The target is alkyl hydroperoxide reductase subunit C.

Target sequence: MRSVFIIDPNKKVRLTITYPASTGRNFAEVLRVLDSLQLTDEHKLATPVNWQDGDDCIIVPAVSNEEAKTLFPEGWDEQKPYLRLVKQPKRS

Starting minibinder sequence: PFRRLERLLRREGFRARVEPLPPEVRRRGPIIYVTSARGQEAELLVPAASWSDEDHVDVVRMVMRMLQ

Here is the predicted structure of the unmutated complex.
Amino acid sequence: MRSVFIIDPNKKVRLTITYPASTGRNFAEVLRVLDSLQLTDEHKLATPVNWQDGDDCIIVPAVSNEEAKTLFPEGWDEQKPYLRLVKQPKRS
Amino acid sequence: PFRRLERLLRREGFRARVEPLPPEVRRRGPIIYVTSARGQEAELLVPAASWSDEDHVDVVRMVMRMLQ
């Protein structure tokens, strides 16, 4: 068995992937998760399924539409009341 | 850059190699490649804005707990 971990600056485990010994890791996937974590740690967003860095993001449900107008002034695409898509903000 | 971390891990009985995260990653920190005496393998990515001496000890402690 081979395991890959991402540890954040607060010493919390943010990702664990465990592979069969015969299967090499996909390092691109590990970096993709790191991109998502860095983005969502800075913004009140989540990344959708099959997200790649640069794709649209989801405004988290805890953010009201009123608050969202302030946080995302360029607007969003409301596909459903619980699914608001916004272009990925620039990362710091 | 991470020689101390390698030495500390090796002192605890691990085979260890530590490299910096690739430049395209926006945060710095090590990638830690470790193998326990029992042959368990792990790679740990520990991105951080800075890397202190206390971080070395914390990471070694985490590896010991994870790969017991």

All structures and effects on binding described here are inferred by computation, not observed in experiments.

## Round 1: Asp58

The mutation p.Asp58Tyr, in the binder's second helix, is predicted to weaken binding and is dropped. Asp58 lies against target Lys11 and forms a salt bridge with it, which neutral tyrosine cannot do. Losing that pairing is a plausible cause, although the variant cannot be placed reliably on the target.

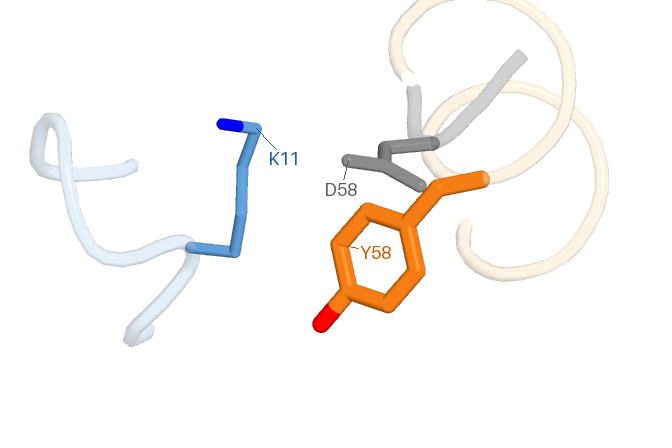
Close-up of p.Asp58Tyr laid onto the earlier pose, with the old side chain gray, the new one orange and target Lys11 blue. Dashes in these pictures mark polar contacts in a single prediction; the description keeps to bonds found in a majority of the models.

## Round 2: Met62

In the same helix, p.Met62Gly comes out ahead in the prediction and becomes the parent sequence, the basis for further mutations. Methionine's contacts with target Ile7 and Lys11 vanish, while binder Trp51 settles against target Pro9 and Lys11 and hydrogen-bonds to the Pro9 backbone. Binder Arg26 and Arg27 lose their packing against target Arg91 and Gln38, respectively. Glycine makes no lasting contact itself, so the benefit is probably indirect.

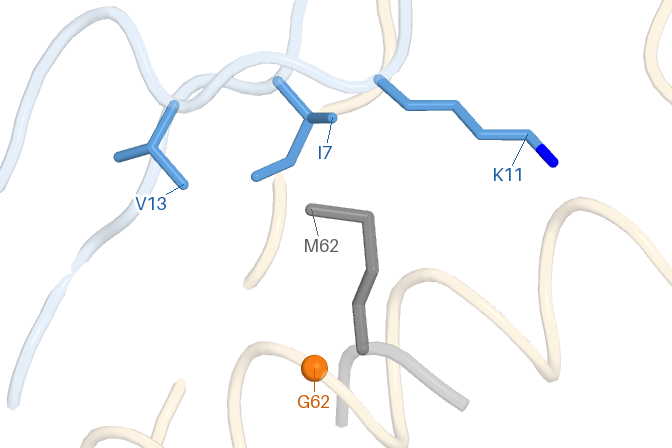
The site of p.Met62Gly, with target Ile7, Lys11 and Val13.

## Round 3: Ala42

On the binder's third strand, p.Ala42Asn is predicted to be severely damaging and is discarded. Alanine's methyl group rests on target Phe5. The variant yields no dependable pose, but a larger, polar amide probably fits poorly against that ring.

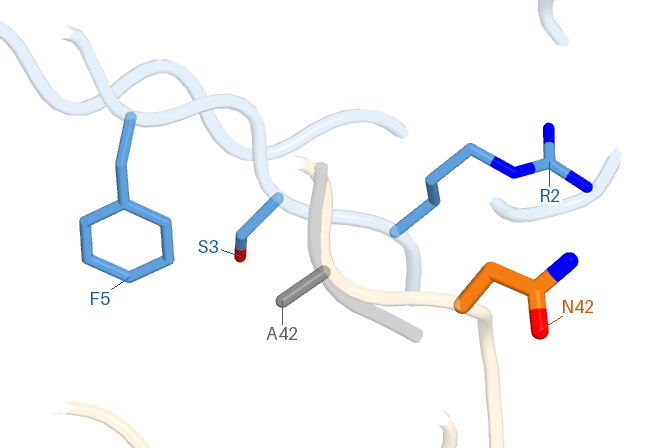
The p.Ala42Asn variant overlaid on the parent pose, beside target Arg2, Ser3 and Phe5.

## Round 4: Leu45

Farther along this strand, p.Leu45Phe is predicted to strengthen binding and is kept. Both residues form backbone hydrogen bonds with target Phe5 and Ile7. Leucine touches target Val30, whereas phenylalanine also reaches Val4, Ile6 and Phe27. Broader hydrophobic coverage may help in this background.

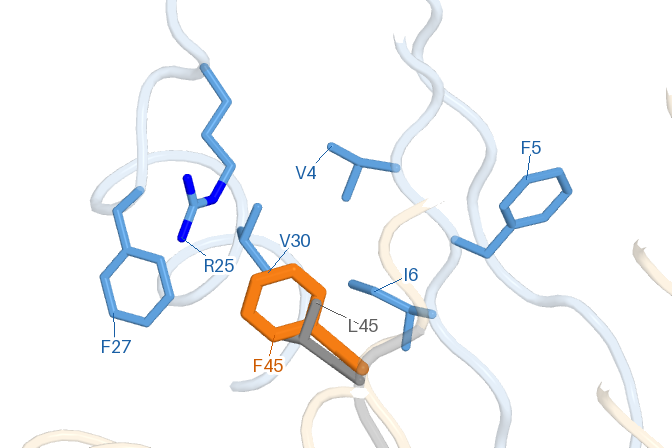
The mutation p.Leu45Phe among target Val4, Phe5, Ile6, Arg25, Phe27 and Val30.

## Round 5: Trp51

The loop mutation p.Trp51Met is predicted to be advantageous and joins the parent sequence. Methionine preserves the packing against target Pro9 and Lys11 but gives up the hydrogen bond to the Pro9 backbone. That bond appears dispensable, though the contacts do not explain the improvement.

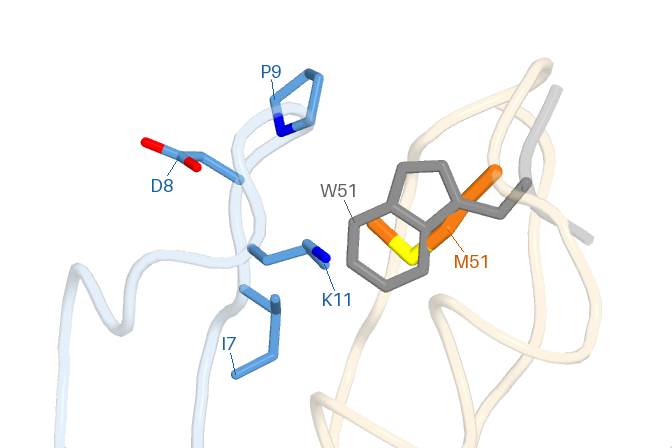
A view of p.Trp51Met with target Ile7, Asp8, Pro9 and Lys11.

## Round 6: Leu44, Asp55 and Asp58

The combination p.Leu44Gln/p.Asp55Asn/p.Asp58Asn comes out far behind in the prediction and is rejected. In the parent sequence, strand residue Leu44 meets target Phe5, and both helix aspartates form salt bridges with target Lys11. The amides make a hydrophobic contact polar and remove the complementary charges. Either change could matter, but neither is isolated, and no reliable pose emerges.

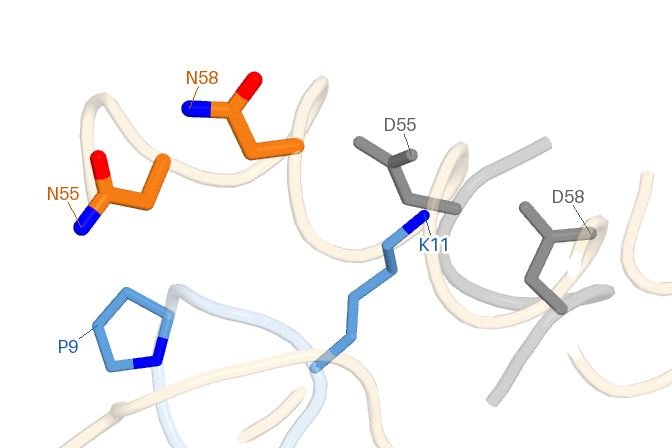
The mutations p.Asp55Asn/p.Asp58Asn superimposed on the parent pose, near target Pro9 and Lys11.

## Round 7: Gly62

The reversion p.Gly62Met leaves predicted binding about the same, so glycine stays. The restored methionine only grazes target Ile7, Lys11 and Val13. Glycine's earlier advantage thus seems to depend on the surrounding binder sequence, which has since changed at positions 45 and 51.

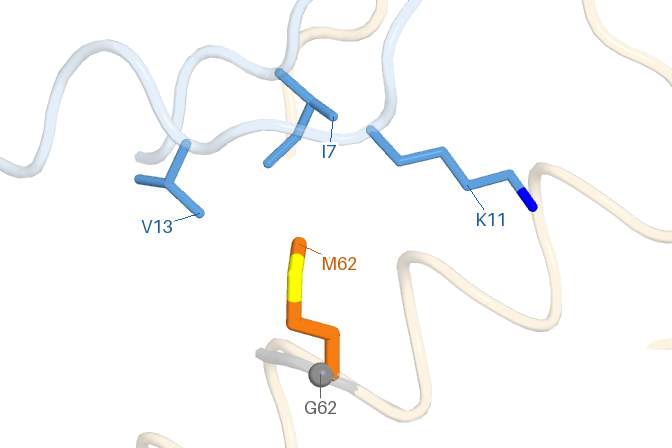
The site of p.Gly62Met, with target Ile7, Lys11 and Val13.

## Round 8: Phe45

Another reversion, p.Phe45Leu, is predicted to be tolerated without gain, and Phe45 remains. Leucine retains the backbone bonds and the contacts with target Phe27 and Val30, while losing those with Val4, Ile6 and Arg25. The ring's extra reach is apparently unnecessary in this background.

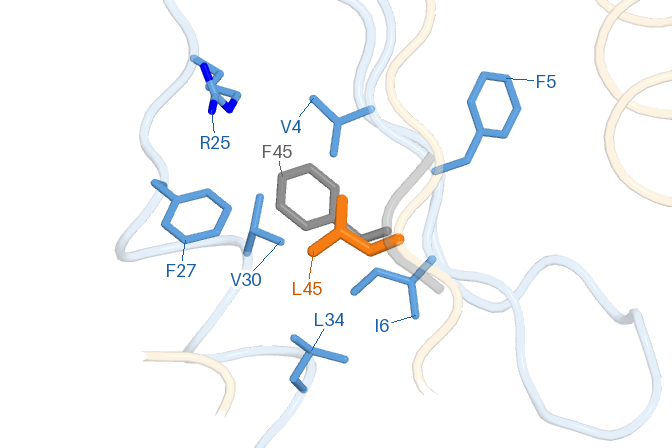
The mutation p.Phe45Leu among target Val4, Phe5, Ile6, Arg25, Phe27, Val30 and Leu34.

## Round 9: Leu44

With p.Leu44Phe, the prediction comes out level and the parent sequence stands. Leucine contacts target Phe5, and phenylalanine adds Ile7. However, binder Phe45 leaves target Arg25, binder Met51 leaves target Pro9, and binder Asp58 loses its salt bridge to target Lys11. These changes may offset one another.

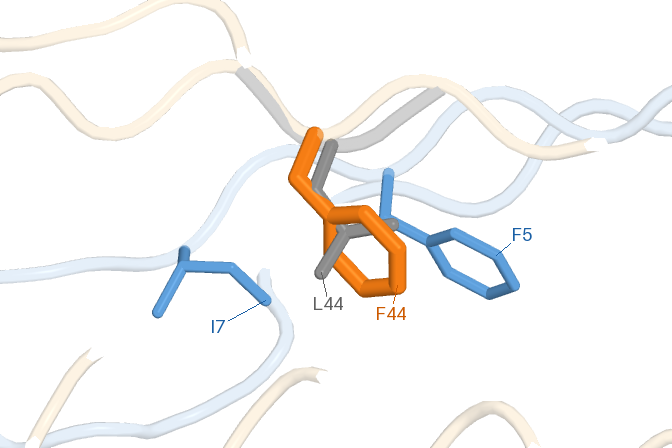
A view of p.Leu44Phe with target Phe5 and Ile7.

## Round 10: Glu43

The strand mutation p.Glu43Pro is predicted to diminish binding and is set aside. Glutamate pairs with the backbone of target Ser3 and Phe5 and forms a salt bridge with target Arg25. Proline touches target Val4, Arg25 and Phe27 but, lacking an amide hydrogen and a charge, forfeits the Ser3 bond and the bridge. Among other shifts, binder Glu41 loses its salt bridge to target Arg2 and gains a hydrogen bond to Arg25. The new contacts seem insufficient compensation.

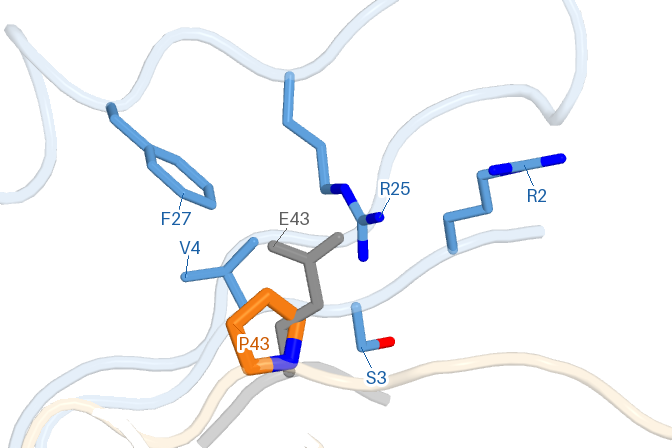
The mutation p.Glu43Pro beside target Arg2, Ser3, Val4, Arg25 and Phe27.

## Round 11: Pro22, Arg27 and Glu43

Together, p.Pro22Phe/p.Arg27Tyr/p.Glu43Met are predicted to weaken binding and are not retained. In the binder loop, Phe22 still meets target Phe27, while position 27 trades target Gln38 for Leu34. Binder Met43 keeps the backbone pairing and touches target Val4, Arg25 and Phe27, but cannot form a salt bridge. That loss echoes round 10, although the loop mutations could also be responsible.

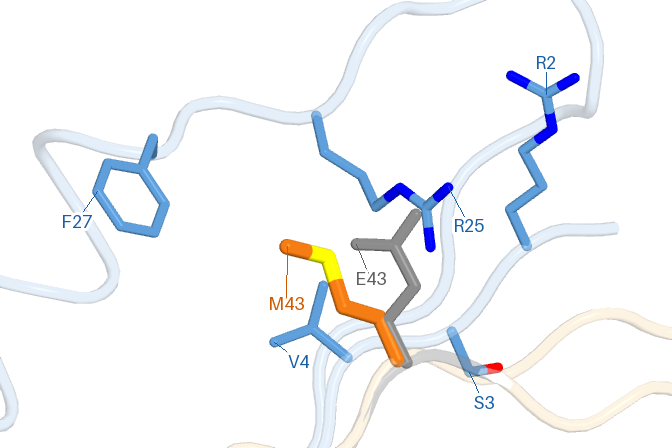
The p.Glu43Met component beside target Arg2, Ser3, Val4, Arg25 and Phe27.

## Round 12: Pro1, Pro30 and Pro47

The set p.Pro1Arg/p.Pro30Val/p.Pro47Leu is predicted to boost binding, and all three mutations are carried forward. Binder positions 1 and 30 have no persistent target contact before or after. Just beyond the third strand, Leu47 keeps proline's contact with target Leu34, adds Ile6 and forms a backbone hydrogen bond with Ile7. Restoring an amide hydrogen plausibly extends the strand pairing, but this mutation is not tested alone.

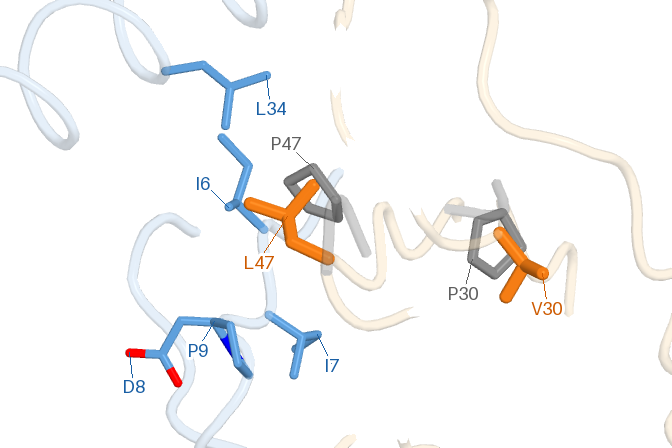
The mutations p.Pro30Val/p.Pro47Leu, with target Ile6, Ile7, Asp8, Pro9 and Leu34.

## Round 13: Gly62

Repeated on the new parent sequence, p.Gly62Met makes little difference to the prediction, and glycine is kept. Methionine now rests against target Val13, where glycine makes no contact, but filling this space brings no evident benefit.

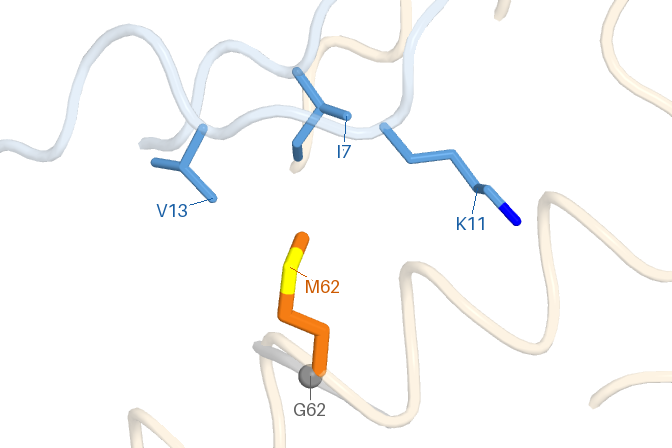
A view of p.Gly62Met with target Ile7, Lys11 and Val13.

## Round 14: Val25

Shortening a loop side chain through p.Val25Ala is predicted to be neutral, so valine remains. Valine lies against target Phe27 and Leu34, whereas alanine merely brushes Leu31 and Leu34. Binder Glu24 also loses its packing, while binder Arg26 and Leu47 gain contacts with target Arg91 and Asp8, respectively. The loop appears able to accommodate different arrangements.

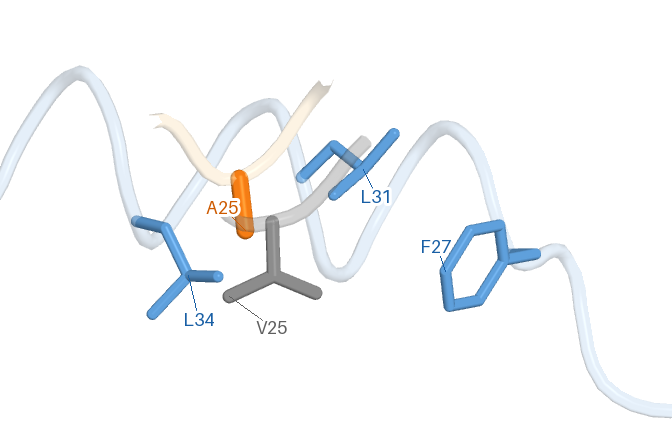
The site of p.Val25Ala, with target Phe27, Leu31 and Leu34.

## Round 15: Arg26

The charge reversal p.Arg26Asp comes out even in the prediction and is not adopted. It removes a positive charge near target Arg91, but aspartate finds no stable partner, although binder Arg27 gains a hydrogen bond to target Gln38. The apparent repulsion probably costs little.

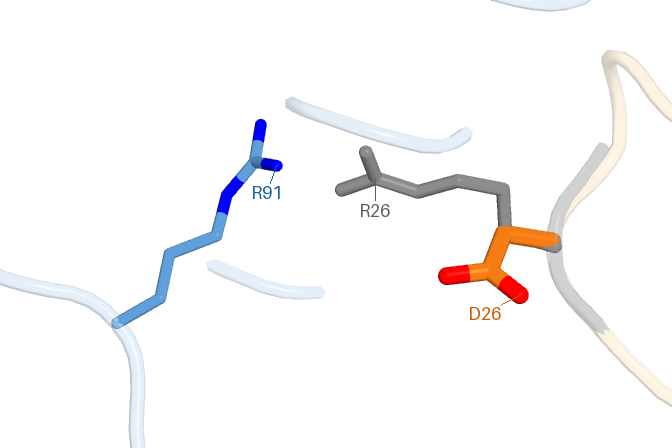
The mutation p.Arg26Asp, with target Arg91.

## Round 16: Glu24

In the same loop, p.Glu24Phe is predicted to be damaging and is dropped. Glutamate lies against target Phe27 and Leu31, but phenylalanine keeps only Leu31. Binder Val25 likewise leaves target Phe27 for Leu31. The bulky ring may draw the loop away from target Phe27, despite offering more hydrophobic surface.

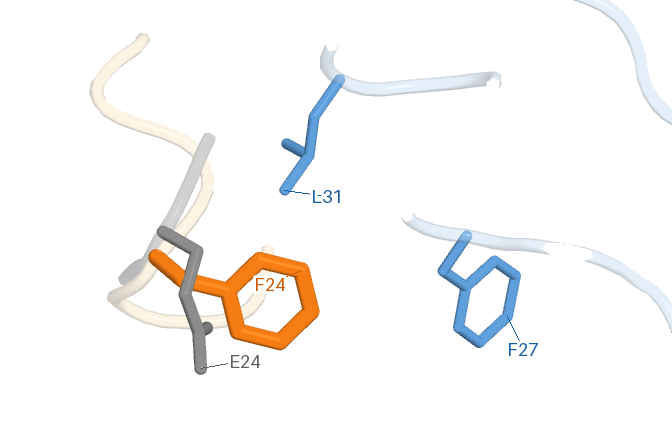
A view of p.Glu24Phe with target Phe27 and Leu31.

## Round 17: Glu43

Predicted binding is essentially unchanged by p.Glu43Asp, and the parent sequence stays. The shorter acid preserves both the backbone bonds to target Ser3 and Phe5 and the salt bridge to target Arg25. Alongside the proline and methionine variants, this suggests that charge and an intact backbone matter more than side-chain length.

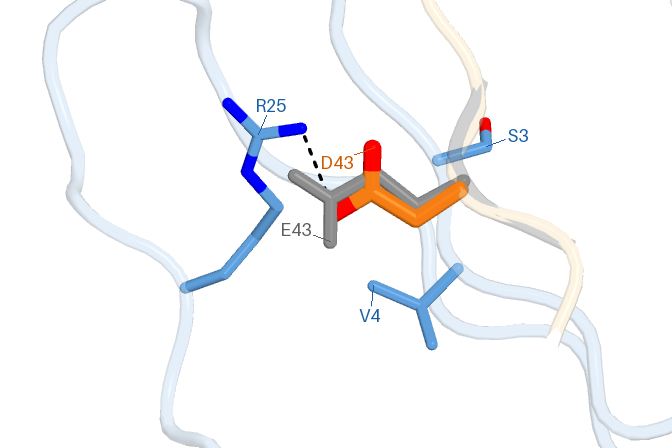
The mutation p.Glu43Asp beside target Ser3, Val4 and Arg25.

## Round 18: Met66

Near the end of the second helix, p.Met66Leu is predicted to be tolerated, with no advantage to carry forward. Methionine sits against target Phe5, which leucine scarcely reaches. Other binder residues around that ring may make the looser contact affordable.

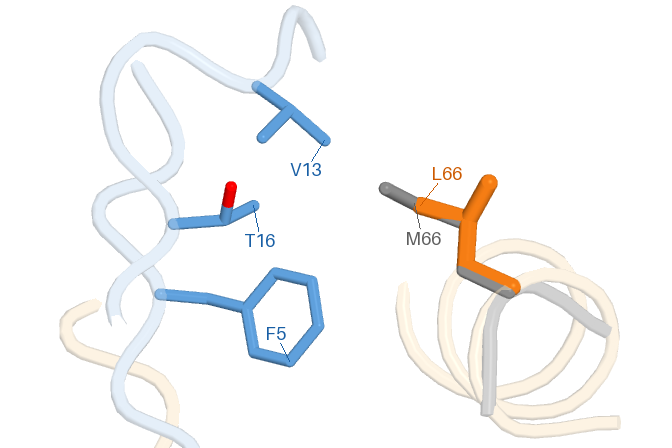
The site of p.Met66Leu, with target Phe5, Val13 and Thr16.

## Round 19: Pro22

The loop mutation p.Pro22Glu comes out neither ahead nor behind in the prediction, so proline stays. Both residues contact target Phe27, suggesting that proline's ring is not required. Binder Glu41 loses its backbone bond to target Met1 without apparent cost.

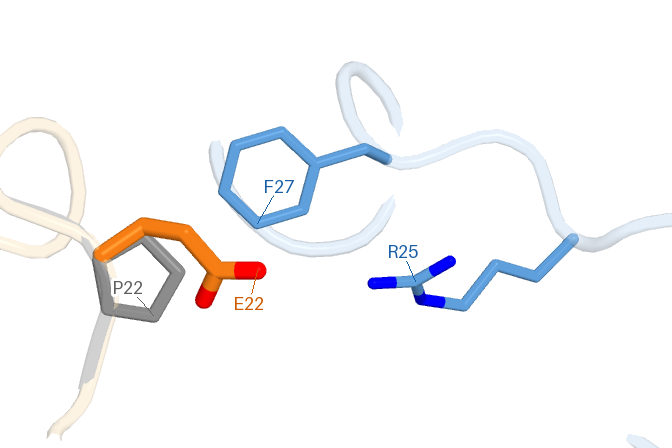
A view of p.Pro22Glu with target Arg25 and Phe27.

## The resulting design

The best design is the parent sequence established in round 12, carrying p.Pro1Arg/p.Pro30Val/p.Leu45Phe/p.Pro47Leu/p.Trp51Met/p.Met62Gly. It comes out far ahead of the starting design in the prediction, with a confidently modelled interface.

Final sequence: RFRRLERLLRREGFRARVEPLPPEVRRRGVIIYVTSARGQEAELFVLAASMSDEDHVDVVRGVMRMLQ

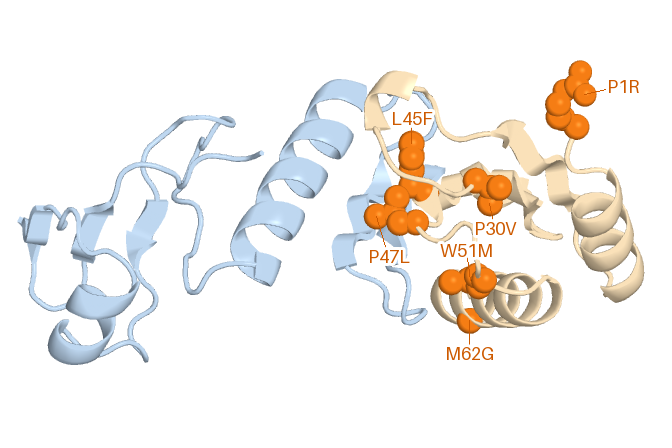
The whole final complex, with the target pale blue, the binder pale orange and side chains that differ from the start as orange spheres.

## What the target asks of a binder

The predictions favor a binder strand whose residues 41, 43 and 45, continued by loop residue 47, pair with the target backbone from Met1 to Ile7. Acidic side chains complement the nearby positive charges: binder Glu41 faces target Arg2, glutamate or aspartate at 43 faces target Arg25, and binder Asp55 and Asp58 face target Lys11.

Nonpolar packing completes the modelled interface. Target Phe5 is best served by a small residue such as alanine at binder position 42, with leucine or phenylalanine at 44 and support from binder Val63, Met66 and Leu67. Phenylalanine or leucine at 45 covers target Phe27 and Val30, leucine at 47 meets target Ile6 and Leu34, and methionine at 51 suits target Pro9 and Lys11. Binder positions 22, 25, 26, 62 and 66 allow some latitude.

The predictions argue against proline within the pairing strand, a larger polar residue at 42, a bulky aromatic at 24, and changes that strip away the acids facing target Lys11 and Arg25.